Improving a minibinder against Killer suppression protein

The target is Killer suppression protein from an Acidimicrobiia bacterium, possibly a single domain of it: MKLNFESPRFGSLCINQKLLVRKYGRPVADKVESRLSHLLSAATLEEMRHLPGGCHELKGNRNGQLAVTLHGGYRLIFRPGGSPVEGDAGLDWSSVNNRDGDCGLPLAVVH

The starting binder has 82 residues: MKQKEYYEEYKEKYKDLVTEKEIKEFKDALYKYGDDMDKLTKTKAFQKLQEKVMKAKNPDQLIFLFLFWLQMRKIVKKEKKQ

In silico complex, binder last:
Amino acid sequence: MKLNFESPRFGSLCINQKLLVRKYGRPVADKVESRLSHLLSAATLEEMRHLPGGCHELKGNRNGQLAVTLHGGYRLIFRPGGSPVEGDAGLDWSSVNNRDGDCGLPLAVVH
Amino acid sequence: MKQKEYYEEYKEKYKDLVTEKEIKEFKDALYKYGDDMDKLTKTKAFQKLQEKVMKAKNPDQLIFLFLFWLQMRKIVKKEKKQ
Repeated sequence: MKLNFESPRFGSLCINQKLLVRKYGRPVADKVESRLSHLLSAATLEEMRHLPGGCHELKGNRNGQLAVTLHGGYRLIFRPGGSPVEGDAGLDWSSVNNRDGDCGLPLAVVH
Repeated sequence: MKQKEYYEEYKEKYKDLVTEKEIKEFKDALYKYGDDMDKLTKTKAFQKLQEKVMKAKNPDQLIFLFLFWLQMRKIVKKEKKQ
């Protein structure tokens, strides 16, 4: 899937291994790279269901966002770009792809 | 679409962001220090890549630099096995 970062500052942090290690430690930094690599390689969001990290939808204040686990209780928060299809059972994960510029938008690393 | 295809698409669009000389220098650093992040991050080649990340003007340049990082590590790991 095509990625876009919510801001250049957050994007620079996410792809800068030296900064990630300094801020979160090496195990978290390695997982951030791994999760972003999986998002880039996936044809649709549905493929993330079958990868490590327990990718799932969030509720409440983060409704419409997703999380994958990192290390030590840290999580990577992201959202689908564009206009994803929502059905009665929630987000249609197979509708989130890179066709018309739809992309994953990494939002935060949270604990 | 595969990461290699994404990389080639972005590389064509952003070919001026990383020169062939810089590609070679970074590959050489990866051959020497590949999985030793402490040594790799002290190399001039890595520091140049870091500066490009910090100076990136838009999100697409950041995605290209991330794809470049992933592809160069993948290429070097494959070549070391051969």

The site combines the target's N-terminal loop with neighboring helices. The binder's fifth helix lays Leu62, Ile63 and Phe66 over a hydrophobic patch that includes the target's Leu3, Phe5, Ile15, Leu36 and Leu40. Nearby, binder Arg73 forms a salt bridge with target Glu33, and binder Gln3 hydrogen-bonds to target Ser37 and Ser41. All structures and outcomes here are computed, and none has been measured. Each design changes only the binder and is compared with the best design so far.

The first design combines Y6F, Y10A and D60E. Tyr6 hydrogen-bonds to the target's Asn98, while Tyr10 and Asp60 graze its Lys2 and Asn4, respectively. Computed binding goes down sharply, and no reliable pose emerges. Phenylalanine lacks tyrosine's hydroxyl and alanine removes a whole ring, but either loss is only a possible cause.

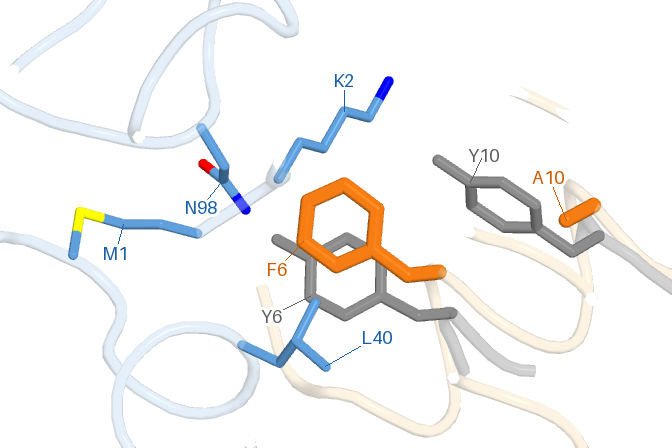
Y6F and Y10A near target Lys2 and Asn98, with old side chains in gray, new ones in orange and target residues in blue. Here and below, any dashes link polar atoms that lie close in one sampled model; the text follows the consensus of the predictions, so the two can differ.

Next come L62T and I63G, in the fifth helix. Leu62 rests on the target's Phe5, Pro8, Gly11 and Ile15, and Ile63 on its Leu3 and Phe5. Computed binding goes up, and both replacements are kept. The binder shifts: Thr62 hydrogen-bonds to the backbone of target Phe5, Gly63 just brushes the loop, and Gln3 gives up its bonds to target Ser37 while gaining contact with Leu40. Smaller residues may let the helix settle better against the loop.

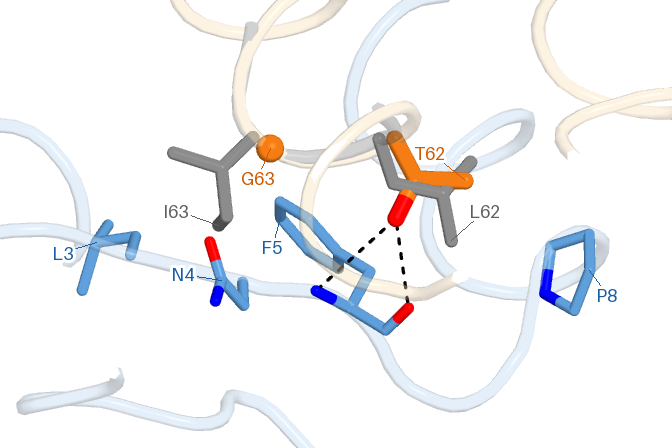
L62T and I63G beside target Leu3, Asn4 and Phe5, with the old binder laid onto the new pose.

Q3R, V53F and P59V follow. Gln3 lies against the target's Leu40, Val53 against its Gly11 and Ser12, and Pro59 against its Phe5 and Glu6. The result is a steep drop in computed binding, with no trustworthy pose. Arginine and phenylalanine may crowd the interface, though the effects cannot be separated.

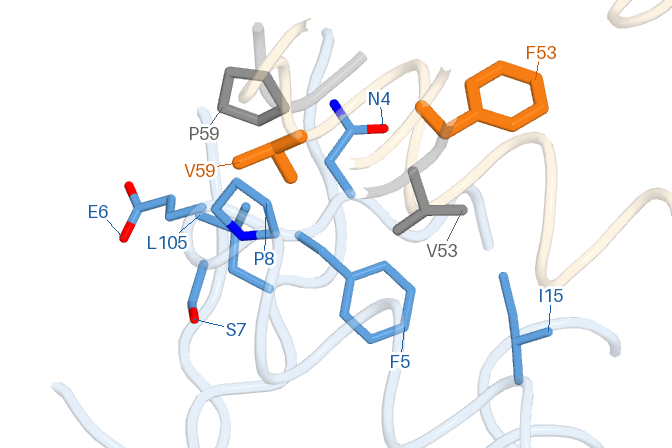
P59V and V53F near target Phe5, Glu6 and Pro8, with the variant laid onto the earlier pose.

Y10I and L65Q replace Tyr10, now resting on the target's Lys2, and Leu65, which skims its Ile15. Computed binding goes far down, and the binder cannot be placed with confidence. Such modest contacts hardly explain this; a polar glutamine might disturb the binder's own packing.

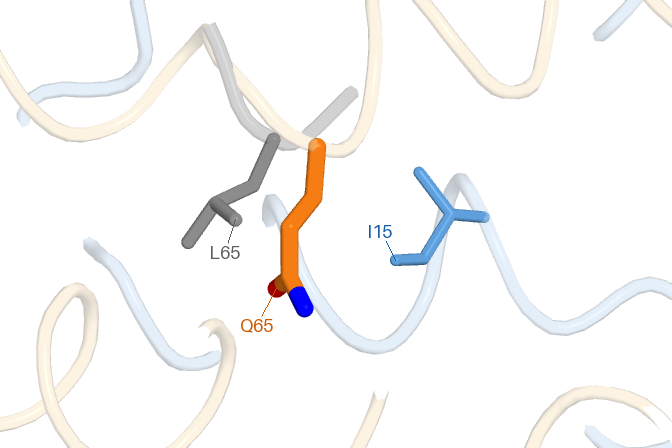
L65Q beside target Ile15.

The next design pairs M37Q with D60E. Met37 leans on the target's Gln17, and Asp60 forms a salt bridge with its Lys2. Up goes computed binding, making this the best design so far. Gln37 keeps the same neighbor, while Glu60 only grazes target Lys2 and Asn4. Elsewhere, Gln3 regains its bonds to target Ser37, Pro59 reaches target Asn4, and Tyr6 loses its bond to target Asn98. The gain may lie in these adjustments, since the new side chains add no obvious interaction.

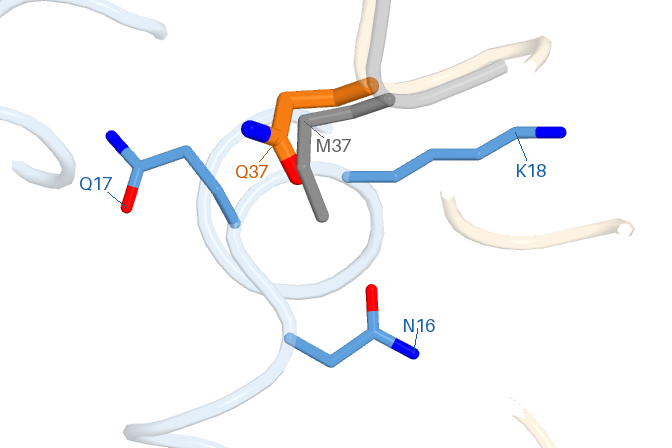
M37Q near target Asn16, Gln17 and Lys18.

Y10F and F66S alter two aromatic residues. Tyr10 has slight contact with the target's Lys2, and Phe66 nestles among its Leu3, Phe5, Cys14, Ile15, Leu36 and Leu40. Computed binding goes down steeply. Neither new residue holds a lasting contact, and the binder shifts, breaking Gln3's bonds to target Ser37. The likelier cause is Ser66, too small and polar to fill a hydrophobic pocket.

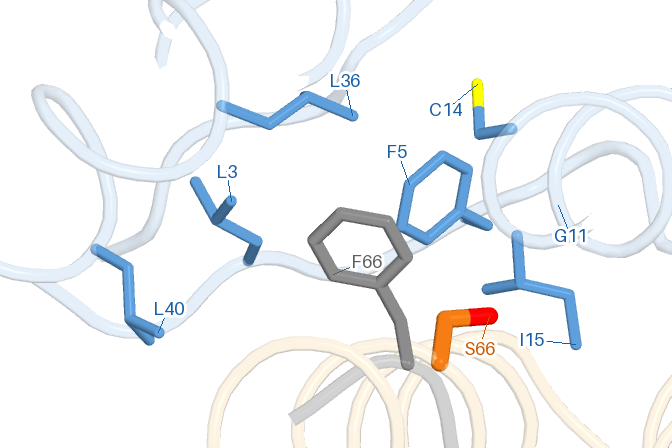
F66S among target Leu3, Phe5, Ile15, Leu36 and Leu40.

With M1L and P59L, the residues replaced are Met1, which skims the target around Ser41, and Pro59, which lies along its Asn4, Phe5 and Glu6 and shares a backbone hydrogen bond with Phe5. Computed binding holds about level, so neither is kept. Leu1 makes no lasting contact, and Leu59 retains Asn4 and Glu6 but loses Phe5. New contacts from the binder's first helix, including a salt bridge from Glu9 to target Lys2, may compensate.

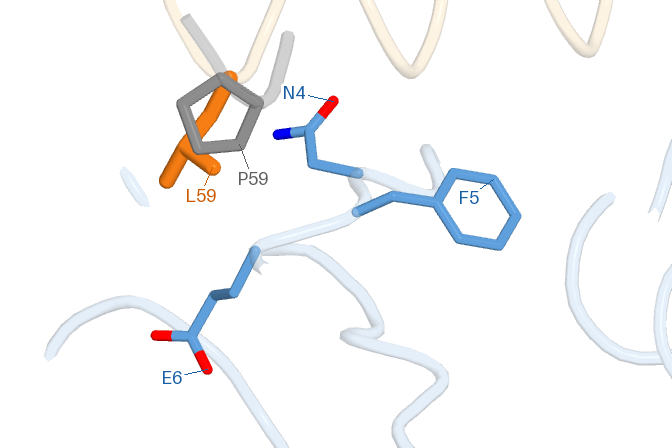
P59L along target Asn4, Phe5 and Glu6.

Y6Q and Q50M come next. Tyr6 now rests on the target's Met1 and Asn98, and Gln50 hydrogen-bonds to the side chain and backbone of its Ser12. Computed binding goes up, and the pair is carried forward. Gln6 bonds to the backbone of target Leu40, Met50 covers target Ser12 and Ile15, and Thr41 gains contact with target Lys18. Both replacements plausibly suit their surroundings: an amide finds a backbone partner, and a flexible nonpolar chain meets an isoleucine.

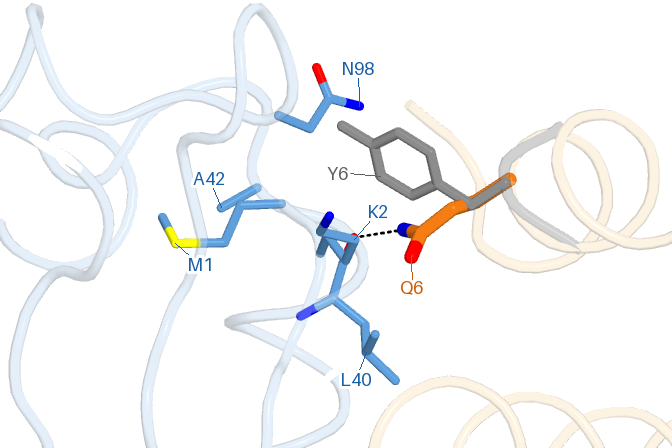
Y6Q near target Met1, Leu40 and Asn98.

Another design brings together Y10L, T62I and G63N. Tyr10 grazes the target's Asn98, Thr62 sits on its Phe5, and Gly63 brushes its Leu3, Asn4 and Phe5. A large fall in computed binding follows. Leu10 has no lasting partner, Ile62 adds target Pro8, and Asn63 presses on target Leu3, while Gln3 and Gln6 each lose hydrogen bonding. Restoring a side chain at position 63 may nudge the binder out of place.

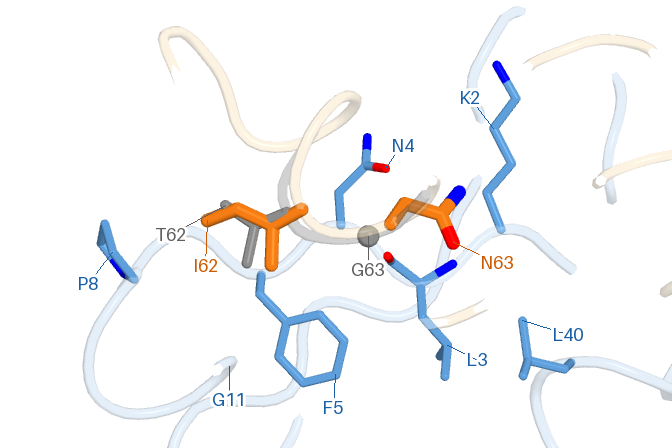
T62I and G63N near target Leu3, Phe5 and Pro8.

Q37E and M54F replace Gln37, which contacts the target's Gln17 and Lys18, and Met54, which contacts its Pro8. Computed binding goes down by a wide margin. Glu37 keeps its neighbors and adds a salt bridge to target Arg26, while Phe54 leaves Pro8 for Ser12. The charge pairing looks favorable, so suspicion falls on the rigid ring at position 54.

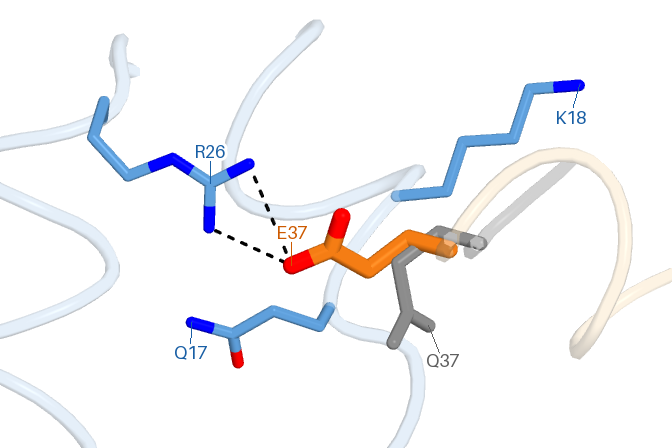
Q37E near target Gln17, Lys18 and Arg26.

D38E, P59R and E60D are tried together. Asp38 forms a salt bridge with the target's Lys18, Glu60 now forms one with its Lys2, and Pro59 lies along its loop. Here computed binding goes down heavily. Both bridges survive, and Arg59 adds one to target Glu6, but it also approaches the positive target Arg79 and loses the backbone bond to Phe5. Gln6 releases target Leu40 too. Repulsion and lost hydrogen bonds may outweigh the new charge pair.

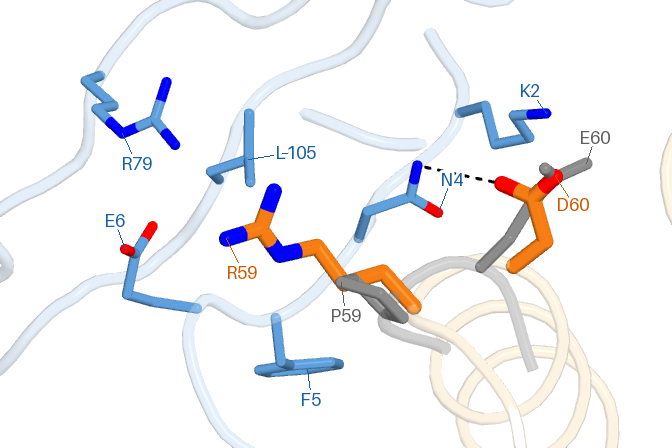
P59R and E60D near target Lys2, Glu6 and Arg79.

Q3E and T41E introduce negative charges. Gln3 hydrogen-bonds to the target's Ser37 and Ser41 and rests on its Leu40, while Thr41 touches its Lys18. Computed binding goes far down. Glu41 gains a bond to target Asn16, but Glu3 keeps only the Leu40 contact, and Met50, Phe66 and Leu70 each lose some packing. A carboxylate cannot donate hydrogen bonds as glutamine does, and may be costly to shield from water here.

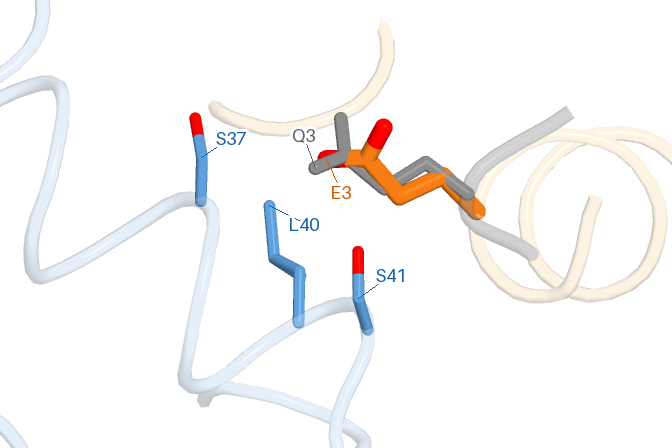
Q3E beside target Ser37, Leu40 and Ser41.

K15P and L70M change Lys15, a loop residue with no lasting target contact, and Leu70, which leans on the target's Glu33. Computed binding is essentially unchanged, and the design is set aside. Pro15 also stays clear of the target and Met70 still meets Glu33, so methionine appears to do much the same job as leucine.

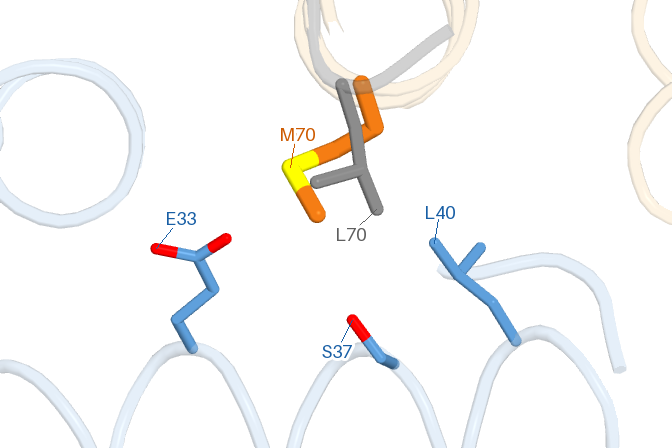
L70M near target Glu33, Ser37 and Leu40.

M54F appears again, now with F66R. Met54 touches the target's Pro8, and Phe66 fills its hydrophobic pocket. Computed binding goes down sharply, leaving no dependable pose. Burying a charge among nonpolar residues should be costly, although Phe54, already part of one large decline, could contribute.

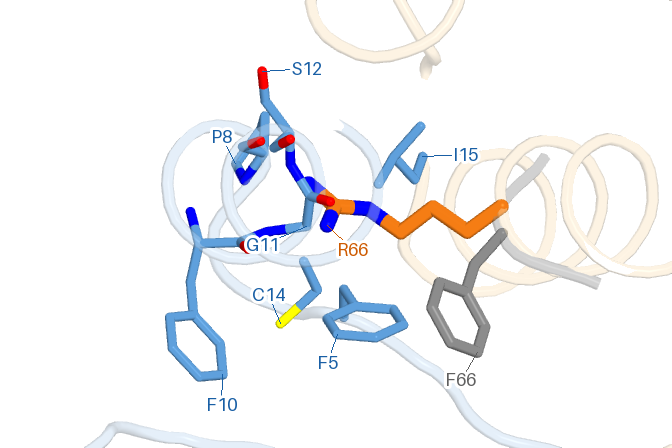
F66R near target Phe5, Cys14 and Ile15, with the variant laid onto the earlier pose.

Q3M and T62I replace Gln3, bonded to the target's Ser37 and Ser41, and Thr62, resting on its Phe5. Little changes in computed binding, and neither is adopted. Met3 lies against target Ser37 and Leu40, and Ile62 reaches both Phe5 and Pro8. Added packing may offset the lost hydrogen bonds. Since Ile62 is tolerated here, its earlier companions, Leu10 and Asn63, become the stronger suspects for that design's decline.

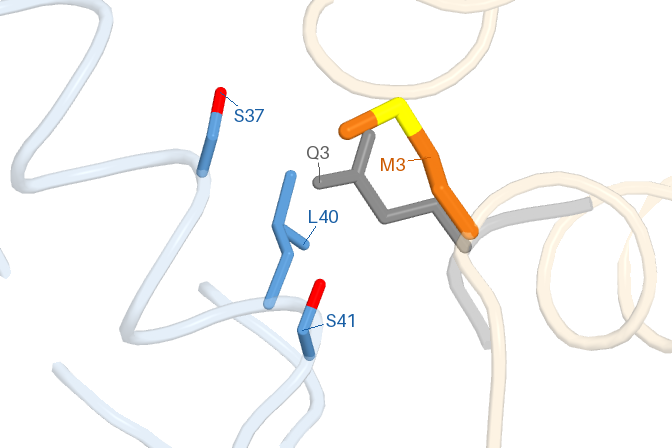
Q3M beside target Ser37, Leu40 and Ser41.

T41Q, E60H and R73H follow. Thr41 touches the target's Lys18, while Glu60 and Arg73 form salt bridges with its Lys2 and Glu33. Computed binding goes down a long way, and the pose becomes uncertain. Histidine is mostly uncharged at neutral pH, so it probably sustains neither bridge.

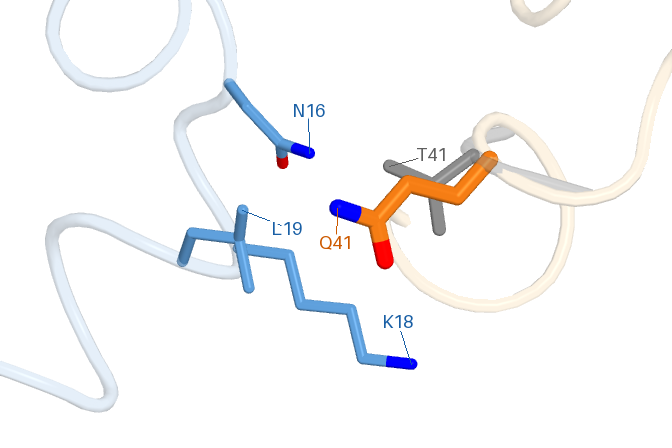
T41Q near target Asn16 and Lys18, with the variant laid onto the earlier pose.

Q3N and W69M shrink Gln3, with its bonds to the target's serines, and Trp69, which covers its Ile15. The outcome is a severe loss of computed binding, without a convincing pose. Asparagine may be too short to reach the serines or pack on Leu40, and methionine offers less surface than tryptophan.

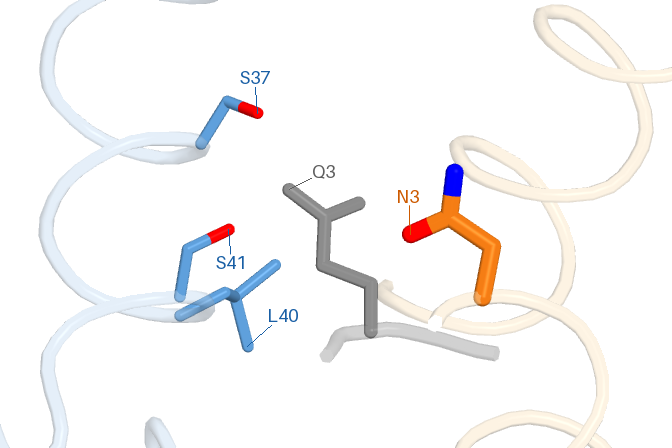
Q3N near target Ser37, Leu40 and Ser41, with the variant laid onto the earlier pose.

P59Q and E60L replace adjacent residues: Pro59, lying along the target's Asn4, Phe5 and Glu6, and Glu60, paired with its Lys2. Computed binding goes down greatly, and no clear pose is found. Leucine cannot form the salt bridge, and polar glutamine may suit position 59 less well than proline or leucine.

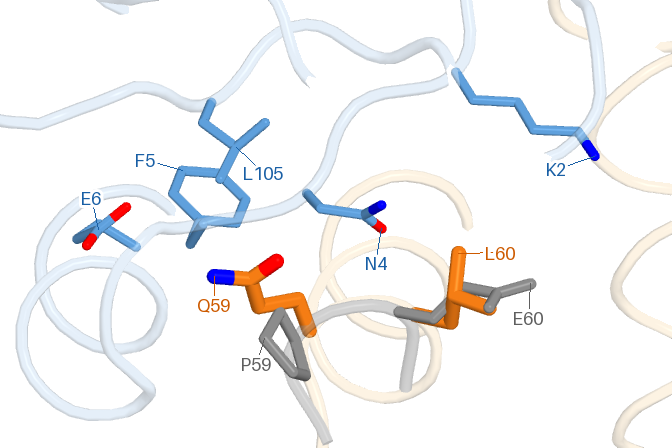
P59Q and E60L near target Lys2, Asn4, Phe5 and Glu6.

Y10M, K15P and Q37E are then combined. Tyr10 grazes the target's Asn98, Lys15 has no lasting partner, and Gln37 contacts the target's Gln17 and Lys18. Computed binding goes up, and all three are kept. Met10 brushes target Lys2, Pro15 stays off the interface, and Glu37 again adds a salt bridge to target Arg26. That bridge is the most visible explanation, though it is not tested in isolation. Its presence here strengthens the suspicion that Phe54 caused the earlier decline with Q37E.

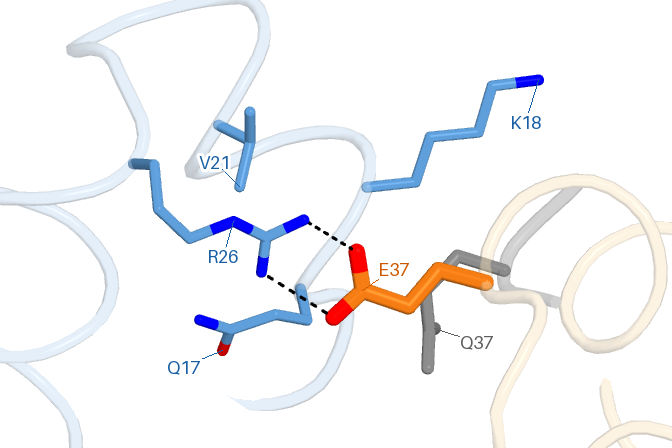
Q37E among target Gln17, Lys18, Val21 and Arg26.

This design is the best overall, with a confidently modelled interface and computed binding far above the start. It carries Y6Q, Y10M, K15P, M37E (by way of glutamine), Q50M, D60E, L62T and I63G.

Its sequence is: MKQKEQYEEMKEKYPDLVTEKEIKEFKDALYKYGDDEDKLTKTKAFQKLMEKVMKAKNPEQTGFLFLFWLQMRKIVKKEKKQ

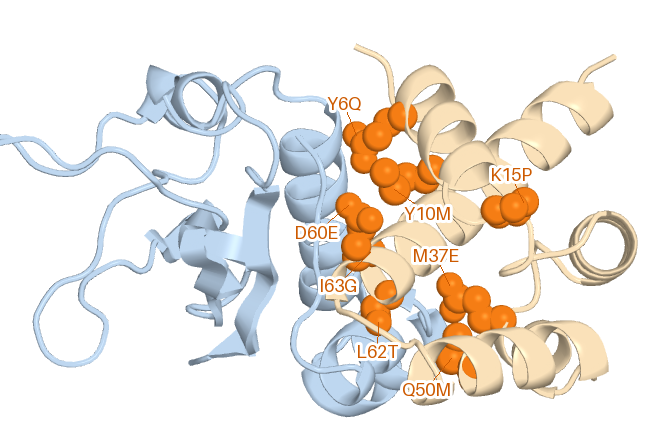
The final complex, with the target pale blue, the binder pale orange and side chains that differ from the start as orange spheres.

The predictions favor a binder with a hydrophobic center: Phe66 in the target's pocket, Trp69, Phe46 and Met50 around target Ile15, and flexible Met54 on target Pro8. Against the target's N-terminal loop, they favor proline at 59, threonine at 62 and glycine at 63, with leucine at 59 and isoleucine at 62 tolerated. Glutamines at 3 and 6 supply hydrogen bonds around target Ser37, Leu40 and Ser41, although methionine can stand in at 3. At the rim, they favor complementary charges, with binder Glu37, Asp38, Glu60 and Arg73 facing target Arg26, Lys18, Lys2 and Glu33, respectively.

The predictions weigh against polar or charged residues at 66, charged or shortened ones at 3, phenylalanine at 54, arginine at 59, added bulk at 63 and removal of the rim's salt bridges. Because every replacement was tried alongside others, these preferences for individual positions remain inferences.